# Substitutions in a minibinder against a Marinimicrobia phosphatase

Target, a phosphatase from a Marinimicrobia bacterium (possibly one domain of it): MYNTNIKALLFDMDGVTIDSEKLYSKTEPYILKKYGINFDQEDWSLIKGCTEKQFYDHVFKKFSPKIDRNTLINESKDFLKKIFSQELVYMNGFKQIHDKYREKYKFILVTSTGPELMNHIDKVLSIRKMFDFTFDSSDTDKHKPDPEPYLNAINKLGLASSECVVIEDSIQGVSSGKAAGCFVVALLGTLDEKLLKEADMHISSLHELSKIL

Starting minibinder, 94 residues: GLEEFVAAAEKIVEEQEEALRKGEPKSIEDFRKLLKEKRKELKEAFDKFVEEAEKATGSPDVLASPDGQKALLIHIQGFARLQQSYEKYAKERQ

Structure prediction before any mutation:
Amino acid sequence: MYNTNIKALLFDMDGVTIDSEKLYSKTEPYILKKYGINFDQEDWSLIKGCTEKQFYDHVFKKFSPKIDRNTLINESKDFLKKIFSQELVYMNGFKQIHDKYREKYKFILVTSTGPELMNHIDKVLSIRKMFDFTFDSSDTDKHKPDPEPYLNAINKLGLASSECVVIEDSIQGVSSGKAAGCFVVALLGTLDEKLLKEADMHISSLHELSKIL
Amino acid sequence: GLEEFVAAAEKIVEEQEEALRKGEPKSIEDFRKLLKEKRKELKEAFDKFVEEAEKATGSPDVLASPDGQKALLIHIQGFARLQQSYEKYAKERQ
């Protein structure tokens, strides 16, 4: 739709750009269960799209596990990095949308992932080459659902929020993009559509982005 | 259908643009609340169009149709007008 005045696409990473959610689902319950921690569906919904700090804050606040916090973090991170090296791929449709639209729109990555894991993902996928700019959790003081992560990206581009589309898959990310004043597209997958109803539009595949581009 | 959505979208957007022209609400906080309300109304109107079109056609890909494409364009344009009204309001009060 040429008449939409869209100039930039602001992508979340986990579950949007990269097919990491099934790998988190494979590894995190295993590590957490080893220490007696069992997340229910509500727990998973609350932490989707959050920072590493927010994730472990939730774990220790709700479950008070006896293991040292840094020990748990390091073990989880090491295991996750191994699995990512073996199995991490781009989300279905991302490369196709990128190939088709990279010359027409700015592509921006905005993730709650920290720089250490981001650097590892970049080694595995060369993900930074897919974007004009990338912003990880170290690039912002306030995190999703606060609008700051997306506002930082918009301000870097010198654009208005009305010229940007956010693509998200989490409650926190949808809220962040909307609070930033962007049109928000929710990519449906692991979360119930009802939990993402605040998004301006829902899609089941990144291929559907061509309907607005 | 599409005609009903088009009318609803224009009414929603015009109400906020009229509020801007009248200088109401008088605070940026209240205008932000108006924006949030109007974005919600626009989204609900769009979702109603999609739901009704899915029932009428039996198709899950309503937005690929000519009417669906028009509705999607109107939704995005309506959003942009609402957001631009707020941005103009905020700029004038700086």

The site combines the target's N-terminal residues with its C-terminal region. Target F183, M201 and I212 offer a hydrophobic surface, accompanied by charged K178, D200 and K211.

The binder initially covers this site mostly with helix 3, through L72, L73, H75, I76, F79 and Q83. Its helix 2 contributes R39 and K43, and its loop residue D61 forms a salt bridge with target K211. All structures here are computed, and each effect on binding is judged from a predicted interface rather than measured.

## Variant 1: R39→L

R39→L gives a better predicted binder. In binder helix 2, the arginine forms a salt bridge with target D200 and a hydrogen bond to the backbone of target C182, but it also lies against the like-charged target K178. The leucine has no steady contact with the target.

Elsewhere, binder Q77 gains a hydrogen bond to the backbone of target N3, binder F79 trades target S162 for D200, and binder K43 leaves target A199. The arginine's polar bonds may not repay the cost of holding its bulky, charged end beside K178, although the neighbouring adjustments could also account for the gain. L39 enters the parent sequence, the best design so far, on which the next variant is built.

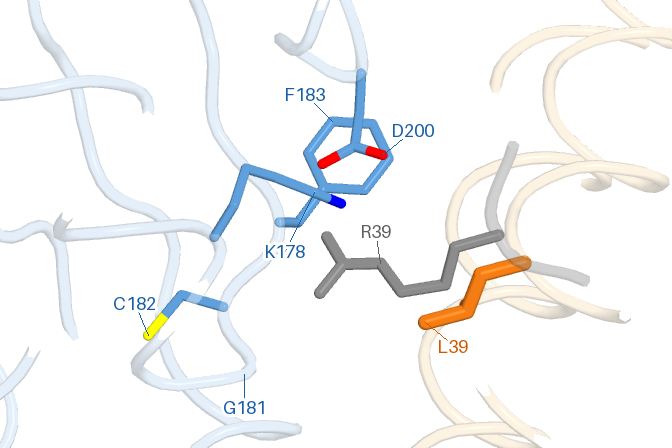
R39→L near target K178, C182 and D200, with the old side chain in gray, the new one in orange and target residues in blue. Here and below, any dashes link polar atoms that lie close in one sampled model; some don't hold up in repeat predictions, and the text doesn't count them.

## Variant 2: L73→R and F79→H

Together, L73→R and F79→H are expected to enhance affinity. Both sit in binder helix 3, where position 73 rests against target Y2 before and after. Binder F79 touches target G181, C182, F183 and D200; histidine keeps the C182 and F183 contacts and adds a hydrogen bond to target K178.

A flat ring with polar nitrogens plausibly suits this boundary between hydrophobic and charged surface, but the paired result cannot assign the gain to either substitution. Both are carried forward.

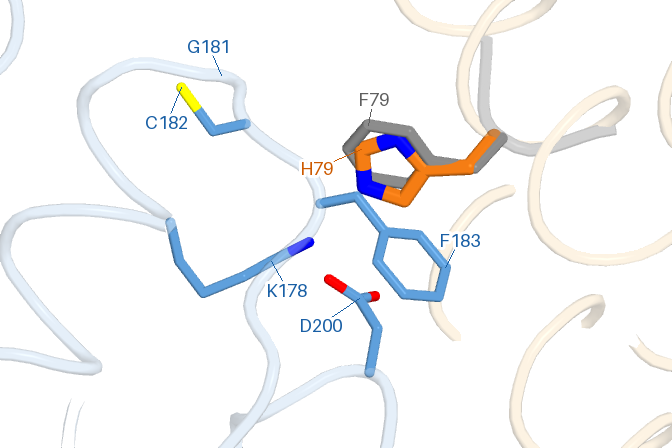
F79→H with target K178, G181, C182, F183 and D200.

## Variant 3: E3→K

With E3→K, the modelled interaction is essentially unchanged. Neither side chain at this position in binder helix 1 makes a lasting target contact, which probably explains why reversing the charge matters so little. The parent sequence keeps E3.

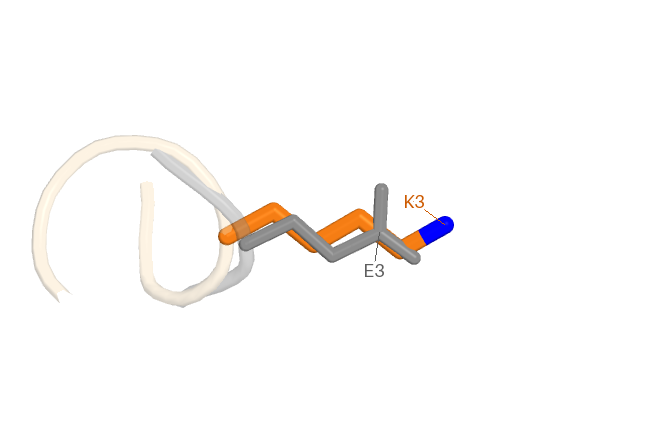
E3→K, with no target residue near enough to be drawn.

## Variant 4: D61→N and G78→A

The pair D61→N and G78→A makes a poorer predicted binder. Neutral asparagine gives up the binder loop's salt bridge with target K211, and binder R73 also loses contact with target Y2. Position 78, in binder helix 3, has no steady target contact as glycine or alanine.

The lost contacts may contribute, or the added methyl group may disturb the binder's own packing; this variant cannot separate the possibilities. Neither substitution is kept.

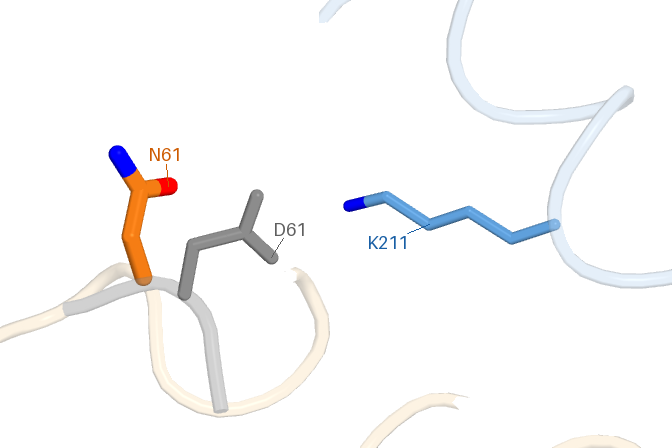
D61→N beside target K211.

## Variant 5: I74→V

I74→V leaves predicted affinity about where it was. The isoleucine, in binder helix 3, makes no consistent target contact, whereas the valine meets target Y2. Binder Q69 also gains contact with target K211, while binder K43 loses target A199 and binder Q77 loses its hydrogen bond to the target N3 backbone. These exchanges may cancel out, and I74 stays.

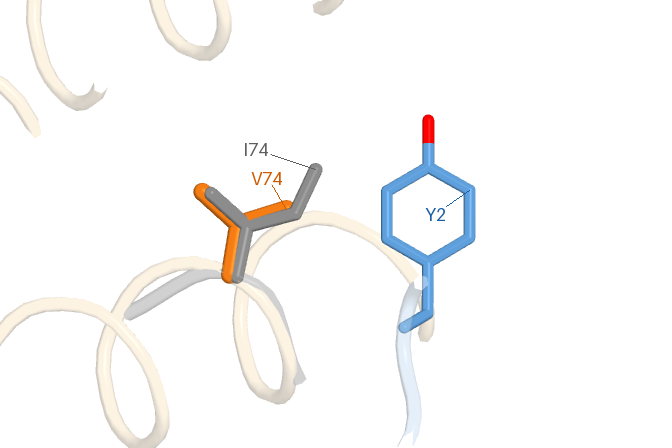
I74→V beside target Y2.

## Variant 6: R73→I

The modelled interaction gets weaker with R73→I. Binder R73 lies against target Y2, and isoleucine touches both Y2 and target T4, so lost packing does not explain the result. A long, flexible, charged side chain may suit this spot near the target's chain ends better than a β-branched hydrophobic one, which is also less favorable in a helix. The parent sequence retains R73.

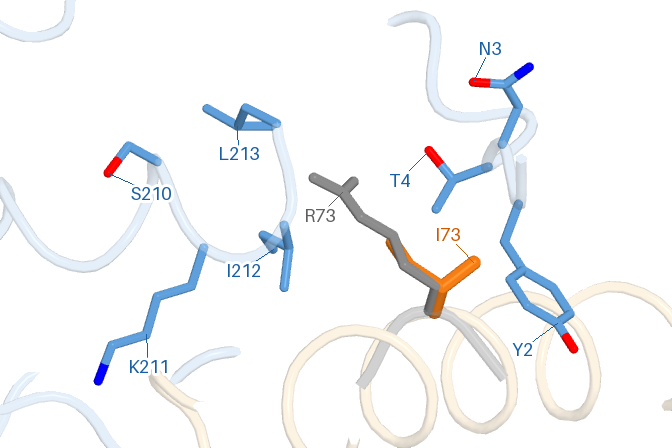
R73→I among target Y2, N3, T4, K211, I212 and L213.

## Variant 7: R73→K

R73→K yields a comparable predicted binder. Lysine preserves the contact with target Y2. Set beside the isoleucine result, this suggests that length, flexibility or positive charge matters more here than arginine's particular guanidinium group. The substitution is not adopted.

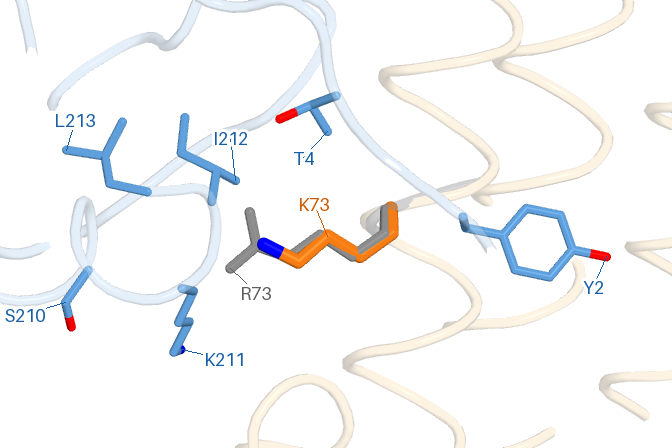
R73→K among target Y2, T4, K211, I212 and L213.

## Variant 8: L39→K and A64→D

Combining L39→K with A64→D is expected to have little effect on affinity. Binder K39 puts a positive charge back near target K178, where leucine has no steady contact. In the binder loop, A64 does not engage the target and D64 only grazes target K211. The salt bridge from binder D61 to K211 disappears.

Unless the substitutions offset each other, neither a lysine at 39 nor the loss of that bridge costs much. Charge repulsion alone is therefore an uncertain explanation for variant 1. The parent sequence is unchanged.

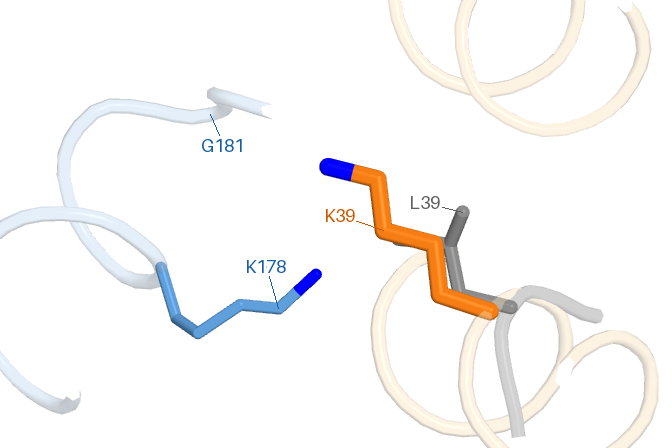
L39→K near target K178 and G181.

## Variant 9: H79→V

H79→V is expected to reduce affinity sharply. In the parent sequence, H79 hydrogen-bonds to target K178 and sits against target C182 and F183. The valine variant cannot be placed reliably on the target, so its contacts are unknown.

Valine is short, β-branched and unable to form a side-chain hydrogen bond. Since phenylalanine also supports a modelled complex, the loss of a ring's reach and packing may matter along with the lost bond. H79 is retained.

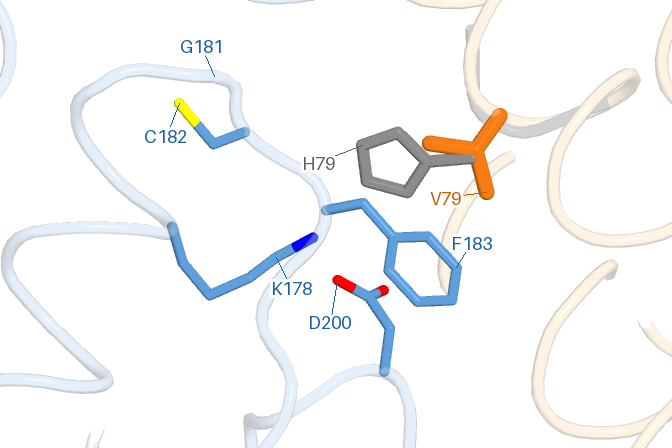
H79→V laid onto the parent sequence's pose, with target K178, C182, F183 and D200.

## Variant 10: L72→A

With L72→A, the modelled interaction gets stronger. Leucine in binder helix 3 contacts target M201, K211 and I212, and alanine keeps M201 and I212. Binder F46 now reaches target M201, and binder L63 meets target E208.

Meanwhile, binder D61 loses its salt bridge with target K211 and lies near the like-charged E208. Binder K43 and K70 lose their contacts with target A199 and Y2, respectively. A reasonable inference is that the smaller side chain lets the binder settle differently over the hydrophobic surface, outweighing these losses. A72 joins the parent sequence.

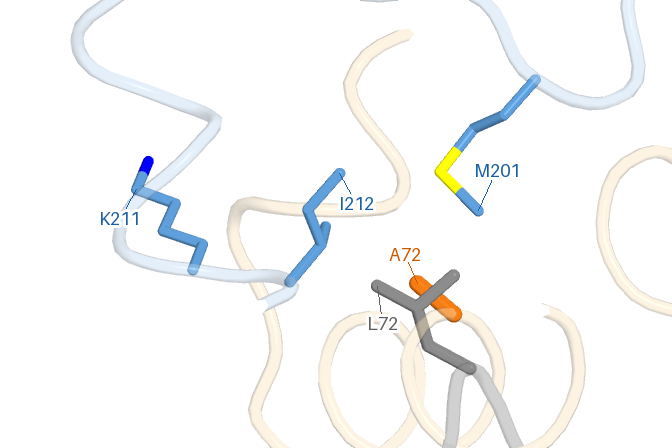
L72→A with target M201, K211 and I212.

## Variant 11: R73→K alongside A72

In the new parent sequence, R73→K makes no appreciable difference to predicted binding. Binder R73 now rests on target I212 and hydrogen-bonds to the backbone of target K211. Lysine keeps the packing without that bond, suggesting that the bond is dispensable. R73 stays.

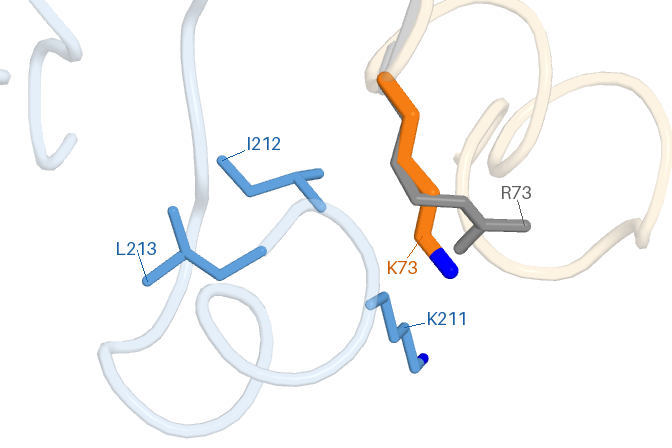
R73→K with target K211, I212 and L213.

## Variant 12: A9→F and A80→G

The variant carrying A9→F and A80→G is neither a better nor a poorer predicted binder. In binder helix 1, phenylalanine reaches target Y2, where alanine has no steady contact. In helix 3, A80 brushes target N5, I6 and S162, while glycine brushes only S162. Binder Q77 gains contact with target N3.

The new packing may be unimportant, or it may be offset by glycine's tendency to destabilize a helix. Neither substitution is carried forward.

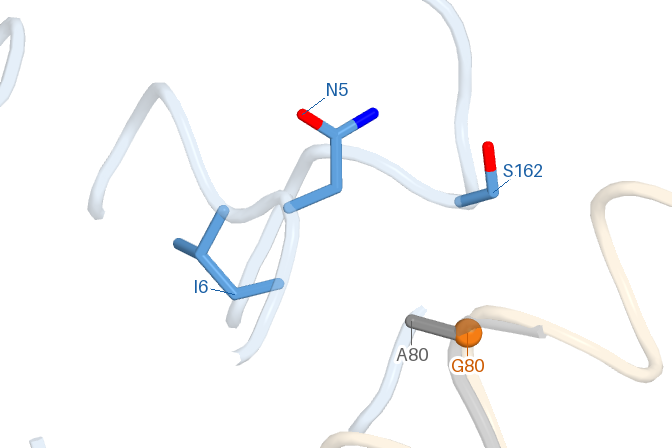
A80→G near target N5, I6 and S162.

## Variant 13: K43→L

Predicted affinity holds steady with K43→L. The lysine in binder helix 2 hydrogen-bonds to the backbone of target K197; leucine instead lies against target D200. Binder H75 gains a hydrogen bond to the D200 backbone, while binder F46 loses target M201. The two arrangements appear roughly equivalent, and the parent sequence keeps K43.

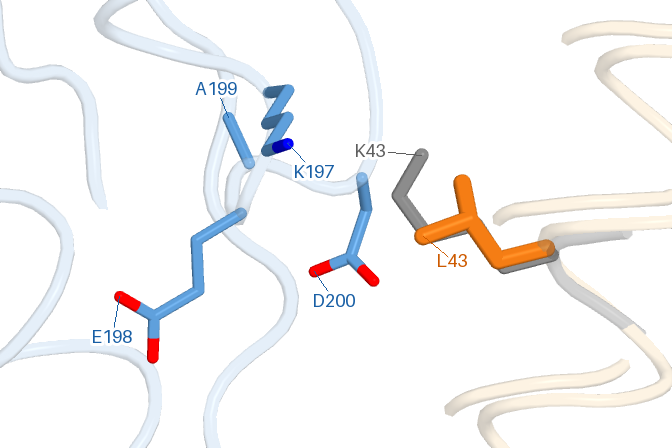
K43→L beside target K197, E198, A199 and D200.

## Variant 14: A80→N and Q83→N

A80→N and Q83→N together weaken the modelled interaction. Binder position 80 goes from glancing contacts to packing against target S162 and hydrogen-bonding to its backbone. However, binder Q83 sits against target S161, S162 and G181, whereas the shorter N83 only skims S162 and G181. Binder E87 also loses its packing against S162.

Glutamine's extra methylene may supply necessary reach, or N80 may crowd its neighbours away from the target. Both substitutions are dropped.

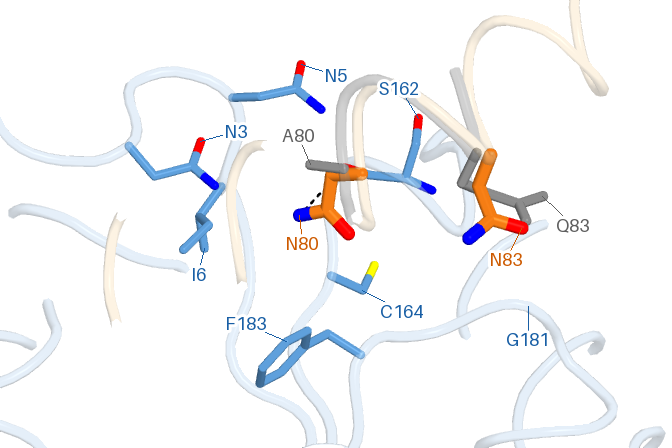
A80→N and Q83→N with target N5, I6, S162, G181 and F183.

## Variant 15: E10→N

E10→N is expected to leave affinity much the same. This position in binder helix 1 has no persistent target contact with either side chain, consistent with its charge being unimportant to the interface. E10 stays.

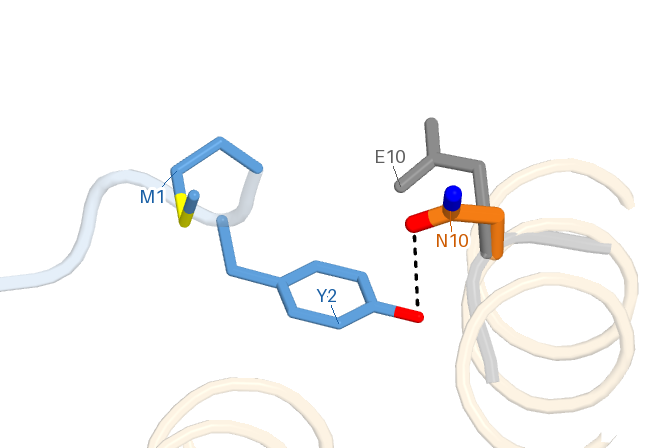
E10→N near target M1 and Y2.

## The resulting design

The best design is variant 10, which carries R39→L, L72→A, L73→R and F79→H. It is a far better predicted binder than the starting design, and its interface is modelled with confidence.

Final sequence: GLEEFVAAAEKIVEEQEEALRKGEPKSIEDFRKLLKEKLKELKEAFDKFVEEAEKATGSPDVLASPDGQKAARIHIQGHARLQQSYEKYAKERQ

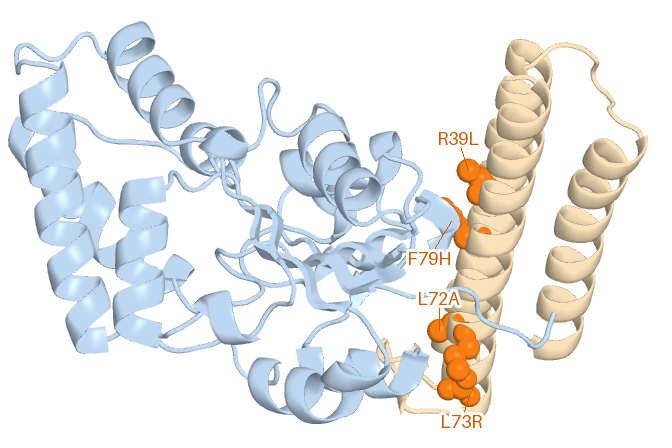
The whole final complex, with the target in pale blue, the binder in pale orange and side chains that differ from the start as orange spheres.

## What this target wants from a binder

The predictions favor a helix laid across target F183, M201 and I212. Binder A72, H75, I76 and H79 cover this surface, supported by F46 and L63, although H75, I76 and these supporting residues are untested by substitution. At binder position 72, small alanine is preferred to leucine. At 79, the favored design has histidine, whose ring both contacts target F183 and hydrogen-bonds to target K178.

Around this core, the predictions favor a long, positive side chain at binder position 73, either arginine or lysine, and leucine over arginine at 39. They also favor keeping binder A80 with Q83, an arrangement in which Q83 and E87 engage target S161 and S162. The substitutions tried in helix 1 and at binder positions 43 and 74 make little predicted difference.

The clearest thing to avoid is valine at binder position 79. Isoleucine at 73 is also disfavored, as are the pairs N61 with A78 and N80 with N83. Individual salt bridges need not be preserved at all costs: those to target D200 and K211 both disappear in variants with better predicted binding.